Engineer: The target is a DUF2007 domain-containing protein from Sutterellaceae: MFSKKDTTRKLGTWPDPVTADIAAGTLKASGIDCEVRNTLLWSAAGELPPDICAPEIWLTDARDMARARAILKEIAENAEAPAWVCPNCGETIEAQFGQCWKCASVKPAKP

The starting nanobody, numbered sequentially along its chain: QVQLVESGGGLVQPGGSLRLSCAASGFTFRLYNMAWFRQAPGKEREGVSWLRRIFGRITYVDSVKDRFTISRHNANNTVYLQMNMLKPEDTAIYYCAARFFPFDSFEPGEIDYWGQGTQVTVSS

Predicted complex (target, then binder):
Amino acid sequence: MFSKKDTTRKLGTWPDPVTADIAAGTLKASGIDCEVRNTLLWSAAGELPPDICAPEIWLTDARDMARARAILKEIAENAEAPAWVCPNCGETIEAQFGQCWKCASVKPAKP
Amino acid sequence: QVQLVESGGGLVQPGGSLRLSCAASGFTFRLYNMAWFRQAPGKEREGVSWLRRIFGRITYVDSVKDRFTISRHNANNTVYLQMNMLKPEDTAIYYCAARFFPFDSFEPGEIDYWGQGTQVTVSS
Repeated sequence: MFSKKDTTRKLGTWPDPVTADIAAGTLKASGIDCEVRNTLLWSAAGELPPDICAPEIWLTDARDMARARAILKEIAENAEAPAWVCPNCGETIEAQFGQCWKCASVKPAKP
Repeated sequence: QVQLVESGGGLVQPGGSLRLSCAASGFTFRLYNMAWFRQAPGKEREGVSWLRRIFGRITYVDSVKDRFTISRHNANNTVYLQMNMLKPEDTAIYYCAARFFPFDSFEPGEIDYWGQGTQVTVSS
């Protein structure tokens, strides 16, 4: 008899389905039930303004809101750390990786 | 340590203008929606203008539309509020606020970071 609508809450809006799916997957791996909504509207984005079609993540249990926000903020801020350039092959490597994916050179220590 | 530092407040006559600035540090500025709130004496803090990270959408409370302009300068980690045609009812402490980009609610209790506020007084 209970409606799911009484306990669900919108966490937020993402710029595209890929970033939304990654965020939702991260939350699920941390034990937080959630779903991505408006994926079908995204497929119609060429006919609608992008902000109307933007995917949303909804939490099944509003009590997870604070934990979900903390997890996503931490991951997003770590991903924004500056990239580094491999001194051996010149490839640009995202900050969270300690090794070059192309030549396996280890991230240099600070001079 | 996160800091939002407002400046540019002051005393101005009706019809005058002020430009508020909010200098941000201690967090990844470009990941955040930015907003201005104000709190008049004896009133609850209210939203004035919101500048969203996603698609750059700007919203104003109706009472300030066409008079106030919000903007951000990511290179300097600064948000501005240009306030024109000021009225006595605009008198308030103005607060800079930041909200992590995917979170859509701007209720005061859900804001991530607050500035300490700057006083704007409009009186003849």

Analyst: All structures and binding effects here are computed, not measured by experiment.

Engineer: What does Arg53→Val do in the binder's CDR2?

Analyst: It is expected to help, making this mutant the current lead. Neither side chain holds a steady contact with the target, so the contacts leave the gain unexplained.

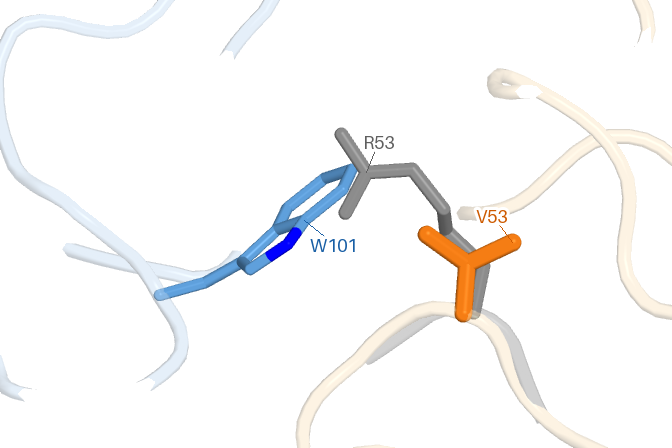
Arg53→Val near target Trp101, with the old side chain gray, the new one orange and target residues blue. Dashes in these pictures mark polar contacts in a single prediction; the text counts only contacts that most of the models share.

Engineer: With Val53 kept, what about Phe55→Arg in the same loop?

Analyst: Predicted binding is greatly reduced. Phe55 rests against target Pro50, Asp51 and Ala54, and losing that ring may remove a useful nonpolar surface. The mutant has no reliable pose, so arginine's contacts are unknown.

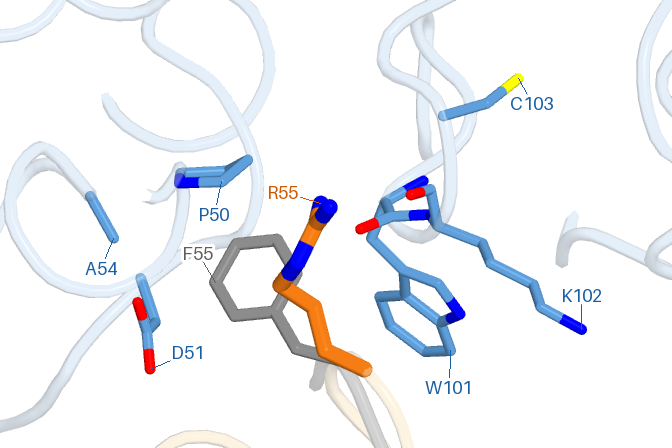
Phe55→Arg overlaid on the earlier pose, with target Pro50, Asp51 and Ala54.

Engineer: And Pro102→Phe + Phe103→Trp, in CDR3?

Analyst: That pair comes out far behind in the prediction. In the current lead, Pro102 lies against target Trp14 and forms a backbone-to-backbone hydrogen bond with Thr13, while Phe103 touches target Leu11 and Arg69. Larger rings might crowd this strand-side patch, but the mutant cannot be placed with confidence.

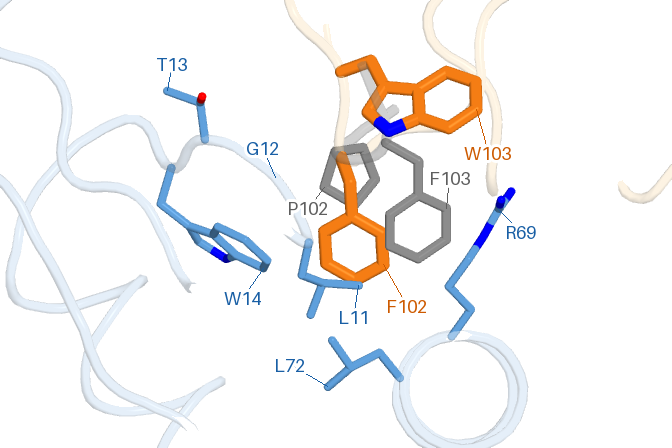
Pro102→Phe + Phe103→Trp beside target Leu11, Thr13, Trp14 and Arg69.

Engineer: How does Phe55→Leu + Asp104→Glu fare?

Analyst: It is predicted to be very damaging. Leucine lacks the flat face that Phe55 presents to target Pro50. In CDR3, Asp104 makes a salt bridge with target Lys10 and a hydrogen bond to Thr13, and glutamate's extra carbon could upset both. The pose is uncertain, and either replacement could be responsible.

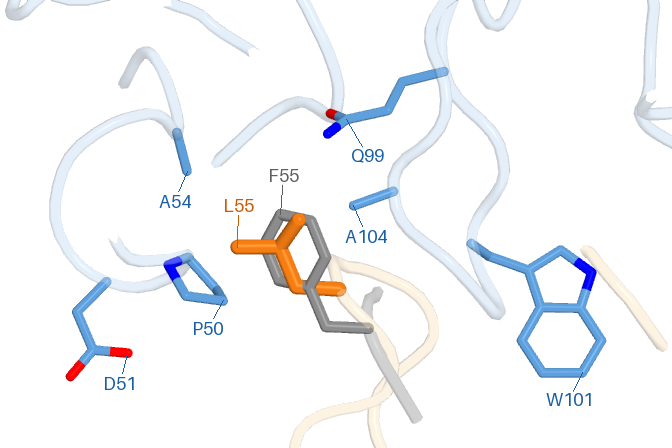
Phe55→Leu near target Pro50, Asp51 and Ala54.

Engineer: What about Leu31→Ile in CDR1, as Leu31→Ile + Phe103→Leu?

Analyst: This is expected to hurt. Leu31 meets target Ala76 in the current lead, and Phe103 covers target Leu11 and Arg69. Both positions stay hydrophobic, so shape may matter, although no dependable pose shows how.

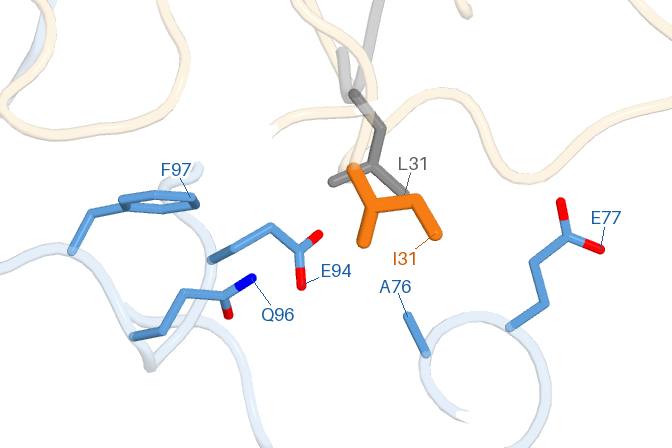
Leu31→Ile near target Ala76, Glu94 and Phe97.

Engineer: Staying in CDR1, what happens with Arg30→Ser + Leu31→Asn?

Analyst: The mutant comes out behind in the prediction. Arg30 has no lasting contact in the current lead, and Leu31 has only target Ala76. The pair gives up a positive charge and a hydrophobic side chain, but the binding geometry is too uncertain to say which matters.

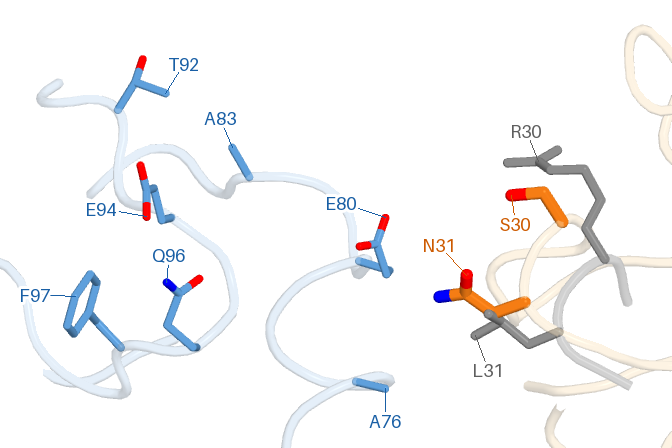
Arg30→Ser + Leu31→Asn near target Ala76, Glu80 and Glu94.

Engineer: And Phe103→Glu + Tyr113→Gln, both in CDR3?

Analyst: They are predicted to diminish binding sharply, and no trustworthy pose emerges. Tyr113 hydrogen-bonds to target Lys73 in the current lead. At 103, glutamate might seem a partner for target Arg69, but it would poorly replace the ring's nonpolar contact with Leu11. The two effects cannot be separated.

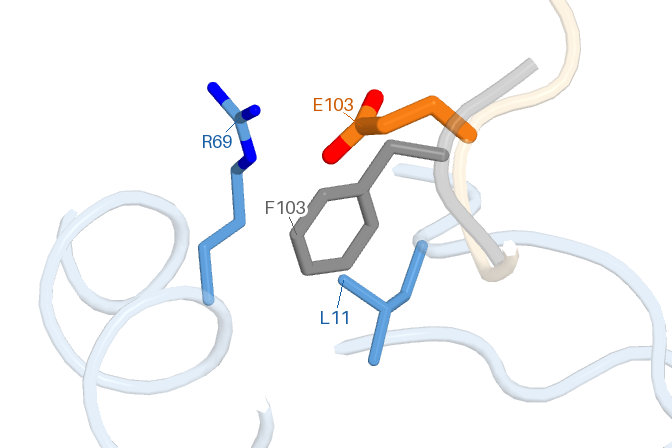
Phe103→Glu beside target Leu11 and Arg69.

Engineer: What does Phe100→Tyr + Phe103→Tyr give?

Analyst: Predicted binding is much reduced. Binder Phe100 lies along a target helix at Leu72, Lys73 and Ala76, near Phe103's patch. Each tyrosine adds a hydroxyl that needs room and a hydrogen-bond partner, which these surfaces may not offer. That remains an inference, since the pose is unresolved.

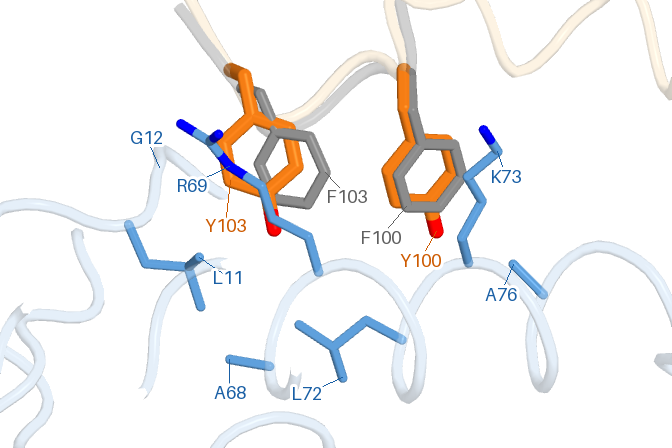
Phe100→Tyr + Phe103→Tyr overlaid on the earlier pose, with target Leu11, Arg69, Leu72, Lys73 and Ala76.

Engineer: How about Arg30→Lys + Ile54→Gly?

Analyst: The combination is expected to hurt. Lysine keeps the charge at a position with no steady partner. Glycine removes the CDR2 side chain that sits on target Trp14 and Pro15, and may loosen the loop. That is a plausible cause, though it is not isolated and the mutant's placement is doubtful.

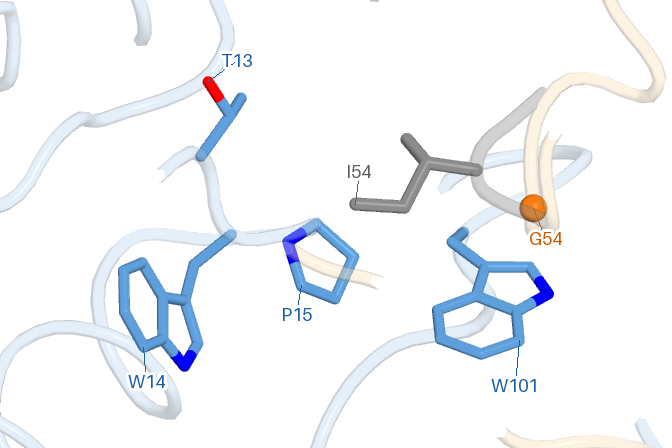
Ile54→Gly overlaid on the earlier pose, with target Trp14, Pro15 and Trp101.

Engineer: What happens with Phe55→Arg + Gly56→Asp?

Analyst: This pair is predicted to boost binding and joins Val53 in the current lead. Where Phe55 touched target Pro50, Asp51 and Ala54, Arg55 hydrogen-bonds to the backbone of target Trp101 and leans on Ala104. Gly56 had no steady contact, whereas Asp56 forms a salt bridge with target Lys102. Binder Leu31 also reaches target Trp101.

Arg55 alone fell far behind on the same background, so adding Asp56 makes the difference, perhaps by anchoring CDR2 to this target loop. Whether Asp56 would help by itself is unknown.

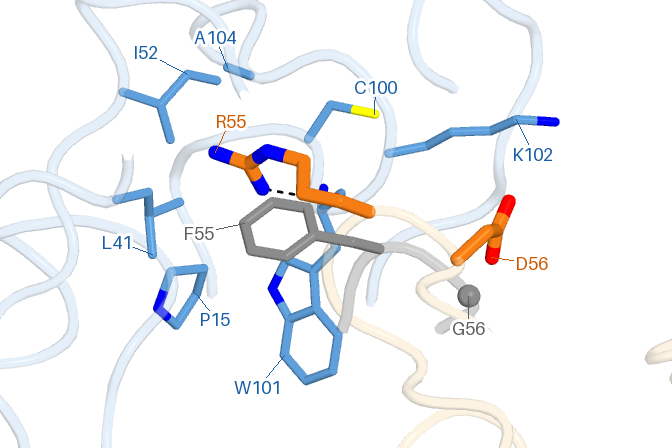
Phe55→Arg + Gly56→Asp beside target Trp101, Lys102 and Ala104.

Engineer: From there, what about Val53→Pro + Arg55→Tyr?

Analyst: It is predicted to be highly damaging. Val53 now rests on target Trp101, a contact proline loses. Tyr55 gives up arginine's bonds to that residue, instead touching target Pro50 and Asp51 and hydrogen-bonding to the Pro15 backbone. CDR1 loses its contacts with target Thr92 and Glu94, while Arg30 pairs with Glu80. The new contacts apparently fail to repay those lost.

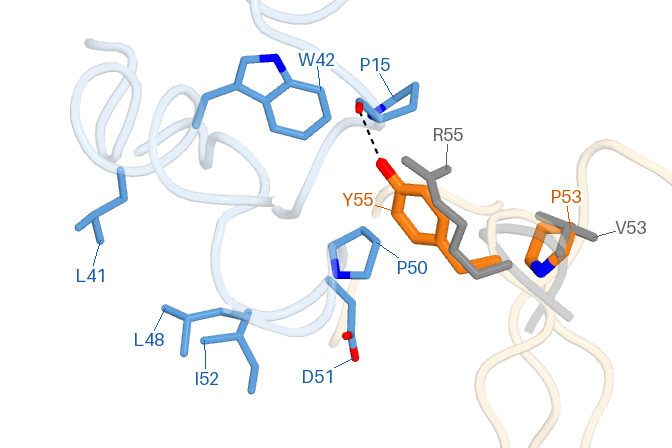
Val53→Pro + Arg55→Tyr near target Pro15, Pro50 and Asp51.

Engineer: And Ile54→Met + Phe100→Asn?

Analyst: That comes out far behind in the prediction, without a credible pose. Ile54 fits against target Trp14, Pro15 and Trp101, where flexible methionine may settle less well. Small, polar asparagine is unlikely to cover the target helix as Phe100 does. Either change could account for the drop.

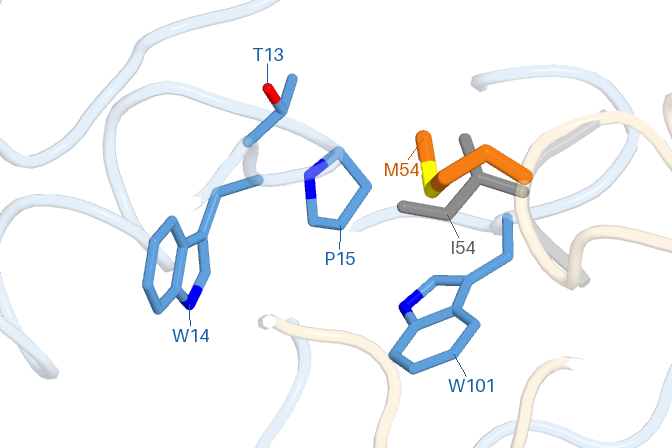
Ile54→Met overlaid on the earlier pose, with target Trp14, Pro15 and Trp101.

Engineer: What does Arg99→Asn + Phe101→Trp do in CDR3?

Analyst: Predicted binding is improved, and both replacements enter the current lead. Arg99 sat close to the like-charged target Arg69, whereas neutral Asn99 hydrogen-bonds to it. Binder Asp112 gains a salt bridge with Arg69, and binder Glu110 gains a backbone hydrogen bond to it and contact with Met65.

The binder's ring at 101 moves from target Trp14, Phe97 and Trp101 to Trp14 and Pro15, while binder Leu31 and Ile54 lose some contacts. Relief of repulsion is a reasonable explanation, but the tryptophan may contribute too.

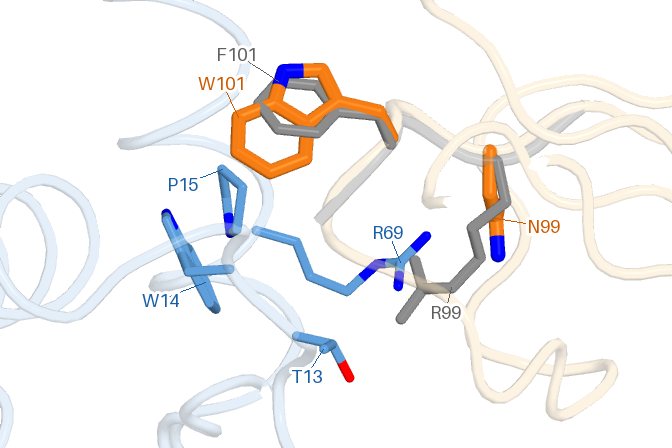
Arg99→Asn + Phe101→Trp in the new pose, with target Trp14, Pro15 and Arg69.

Engineer: How does Gly26→Pro + Asp112→Phe compare?

Analyst: It is predicted to diminish binding. Position 26 in CDR1 has no steady target contact either way, though proline could strain the loop. Phe112 forfeits the salt bridge with target Arg69 and finds no substitute, and binder Glu110 leaves Met65. CDR2 picks up contacts with target Pro15 and Trp101, seemingly too little to compensate.

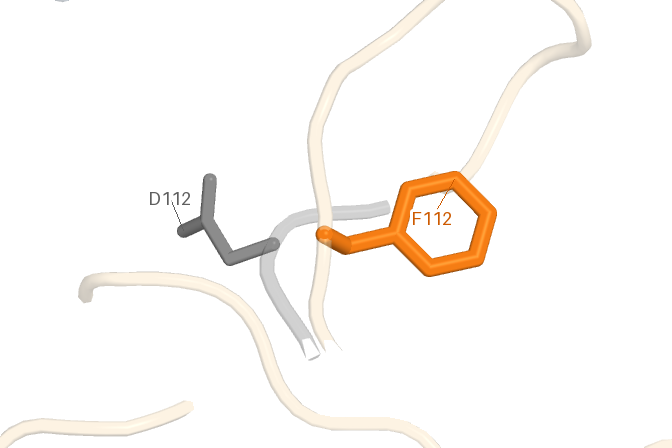
Gly26→Pro + Asp112→Phe is shown at position 112, with no target residue close enough to draw.

Engineer: What about Arg55→Lys alone?

Analyst: It is predicted to be tolerated, with little change, and Arg55 stays. In the current lead, arginine touches target Asp51, while Lys55 makes a backbone-to-backbone hydrogen bond with target Trp101. Either long, positive side chain seems acceptable beside Asp56.

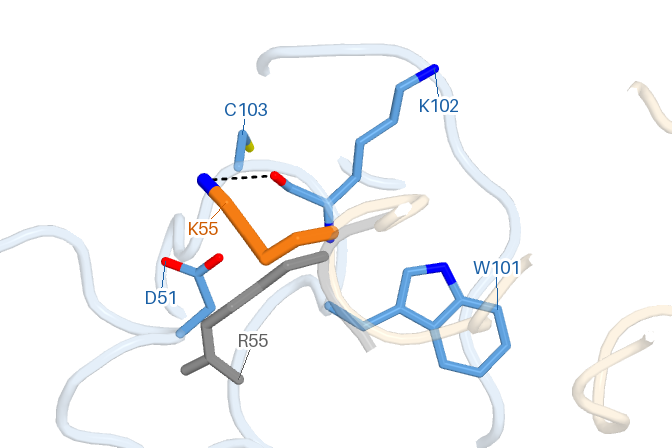
Arg55→Lys in the new pose, with target Asp51 and Trp101.

Engineer: And Thr28→Ser in CDR1?

Analyst: Predicted binding is essentially unchanged, so Thr28 remains. Neither residue engages the target steadily, which fits a methyl group mattering little here.

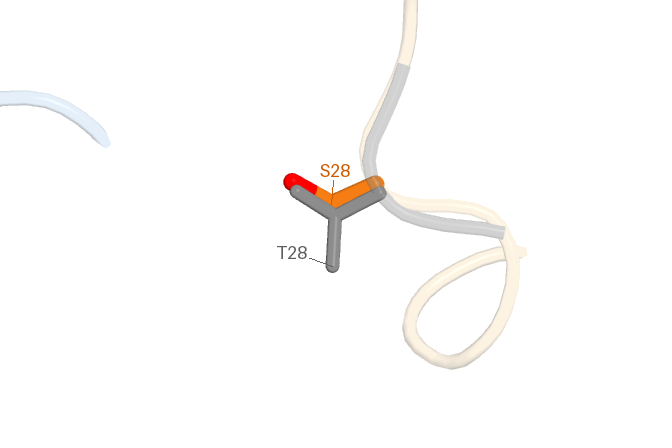
Thr28→Ser in the new pose, with no target residue close enough to draw.

Engineer: What comes of Arg55→Lys + Phe103→Asn?

Analyst: The pair is expected to hurt badly. Phe103 covers target Leu11, Arg69 and Leu72, whereas Asn103 only grazes the first two. Lys55 merely brushes target Trp101. Binder Asn99 loses its bond to Arg69 and Ile54 leaves Trp14, despite a few gains elsewhere. Since Lys55 alone was tolerated, the evidence points to the loss of Phe103.

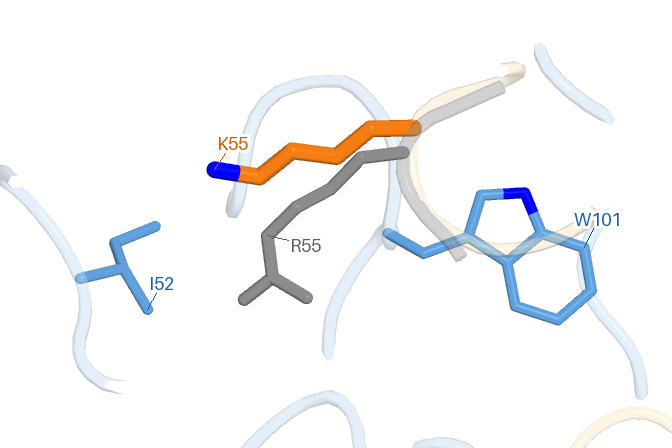
Arg55→Lys in the new pose, with target Ile52 and Trp101.

Engineer: What about Leu31→Asn + Tyr32→His?

Analyst: This is predicted to be advantageous, and both replacements are kept. Leu31 has no steady contact by now, while Asn31 hydrogen-bonds to target Glu94 and rests against Trp101. His32 gives up tyrosine's hydrogen bond to target Glu77. Binder Ile54 regains target Pro15 and Trp101, and Arg55 bonds to the Pro15 backbone.

Asn31 was earlier part of a losing pair, with a different partner and background. Its value may depend on context, and it cannot take sole credit here.

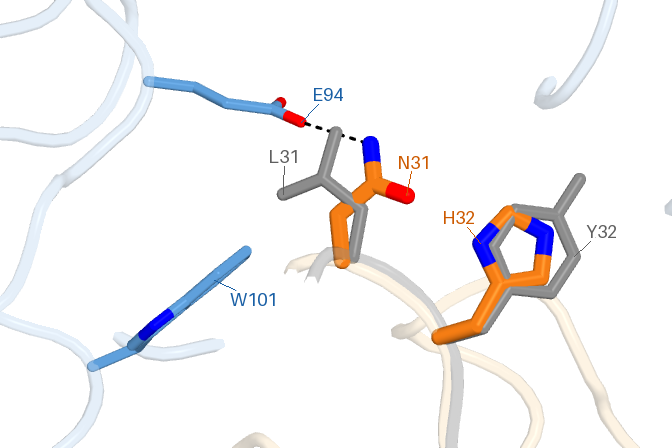
Leu31→Asn + Tyr32→His in the new pose, with target Glu94 and Trp101.

Engineer: Which design is best overall?

Analyst: That last mutant, which has a confidently modelled interface and comes out far ahead of the start in the prediction. It carries Leu31→Asn + Tyr32→His + Arg53→Val + Phe55→Arg + Gly56→Asp + Arg99→Asn + Phe101→Trp.

Its sequence is: QVQLVESGGGLVQPGGSLRLSCAASGFTFRNHNMAWFRQAPGKEREGVSWLRVIRDRITYVDSVKDRFTISRHNANNTVYLQMNMLKPEDTAIYYCAANFWPFDSFEPGEIDYWGQGTQVTVSS

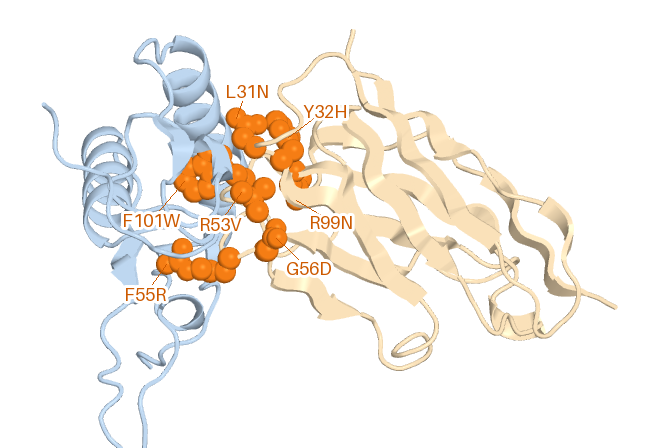
The final complex, with the target pale blue, the binder pale orange and side chains that differ from the start as orange spheres.

Engineer: So what does this target want from a binder?

Analyst: The predictions favor a hydrophobic center. Binder Phe100 and Phe103 cover the target's Arg69-to-Ala76 helix and Leu11, while binder Ile54, Trp101 and Pro102 gather around target Trp14. The evidence is clearest for Phe103, as most other replacements came in pairs.

Around that center, they favor acidic binder residues facing the target's basic ones: Asp104 with Lys10, Glu110 with Arg9, and Asp112 with Arg69 and Lys73, plus neutral Asn99 beside Arg69. Near the target's Trp101 and Lys102, they favor binder Val53 and arginine or lysine at 55 backed by Asp56, with Asn31 reaching target Glu94.

They argue against resizing the phenylalanines at 100 and 103 or making them polar, removing Ile54's side chain or Asp112's charge, placing a positive charge beside target Arg69, and introducing Arg55 without Asp56.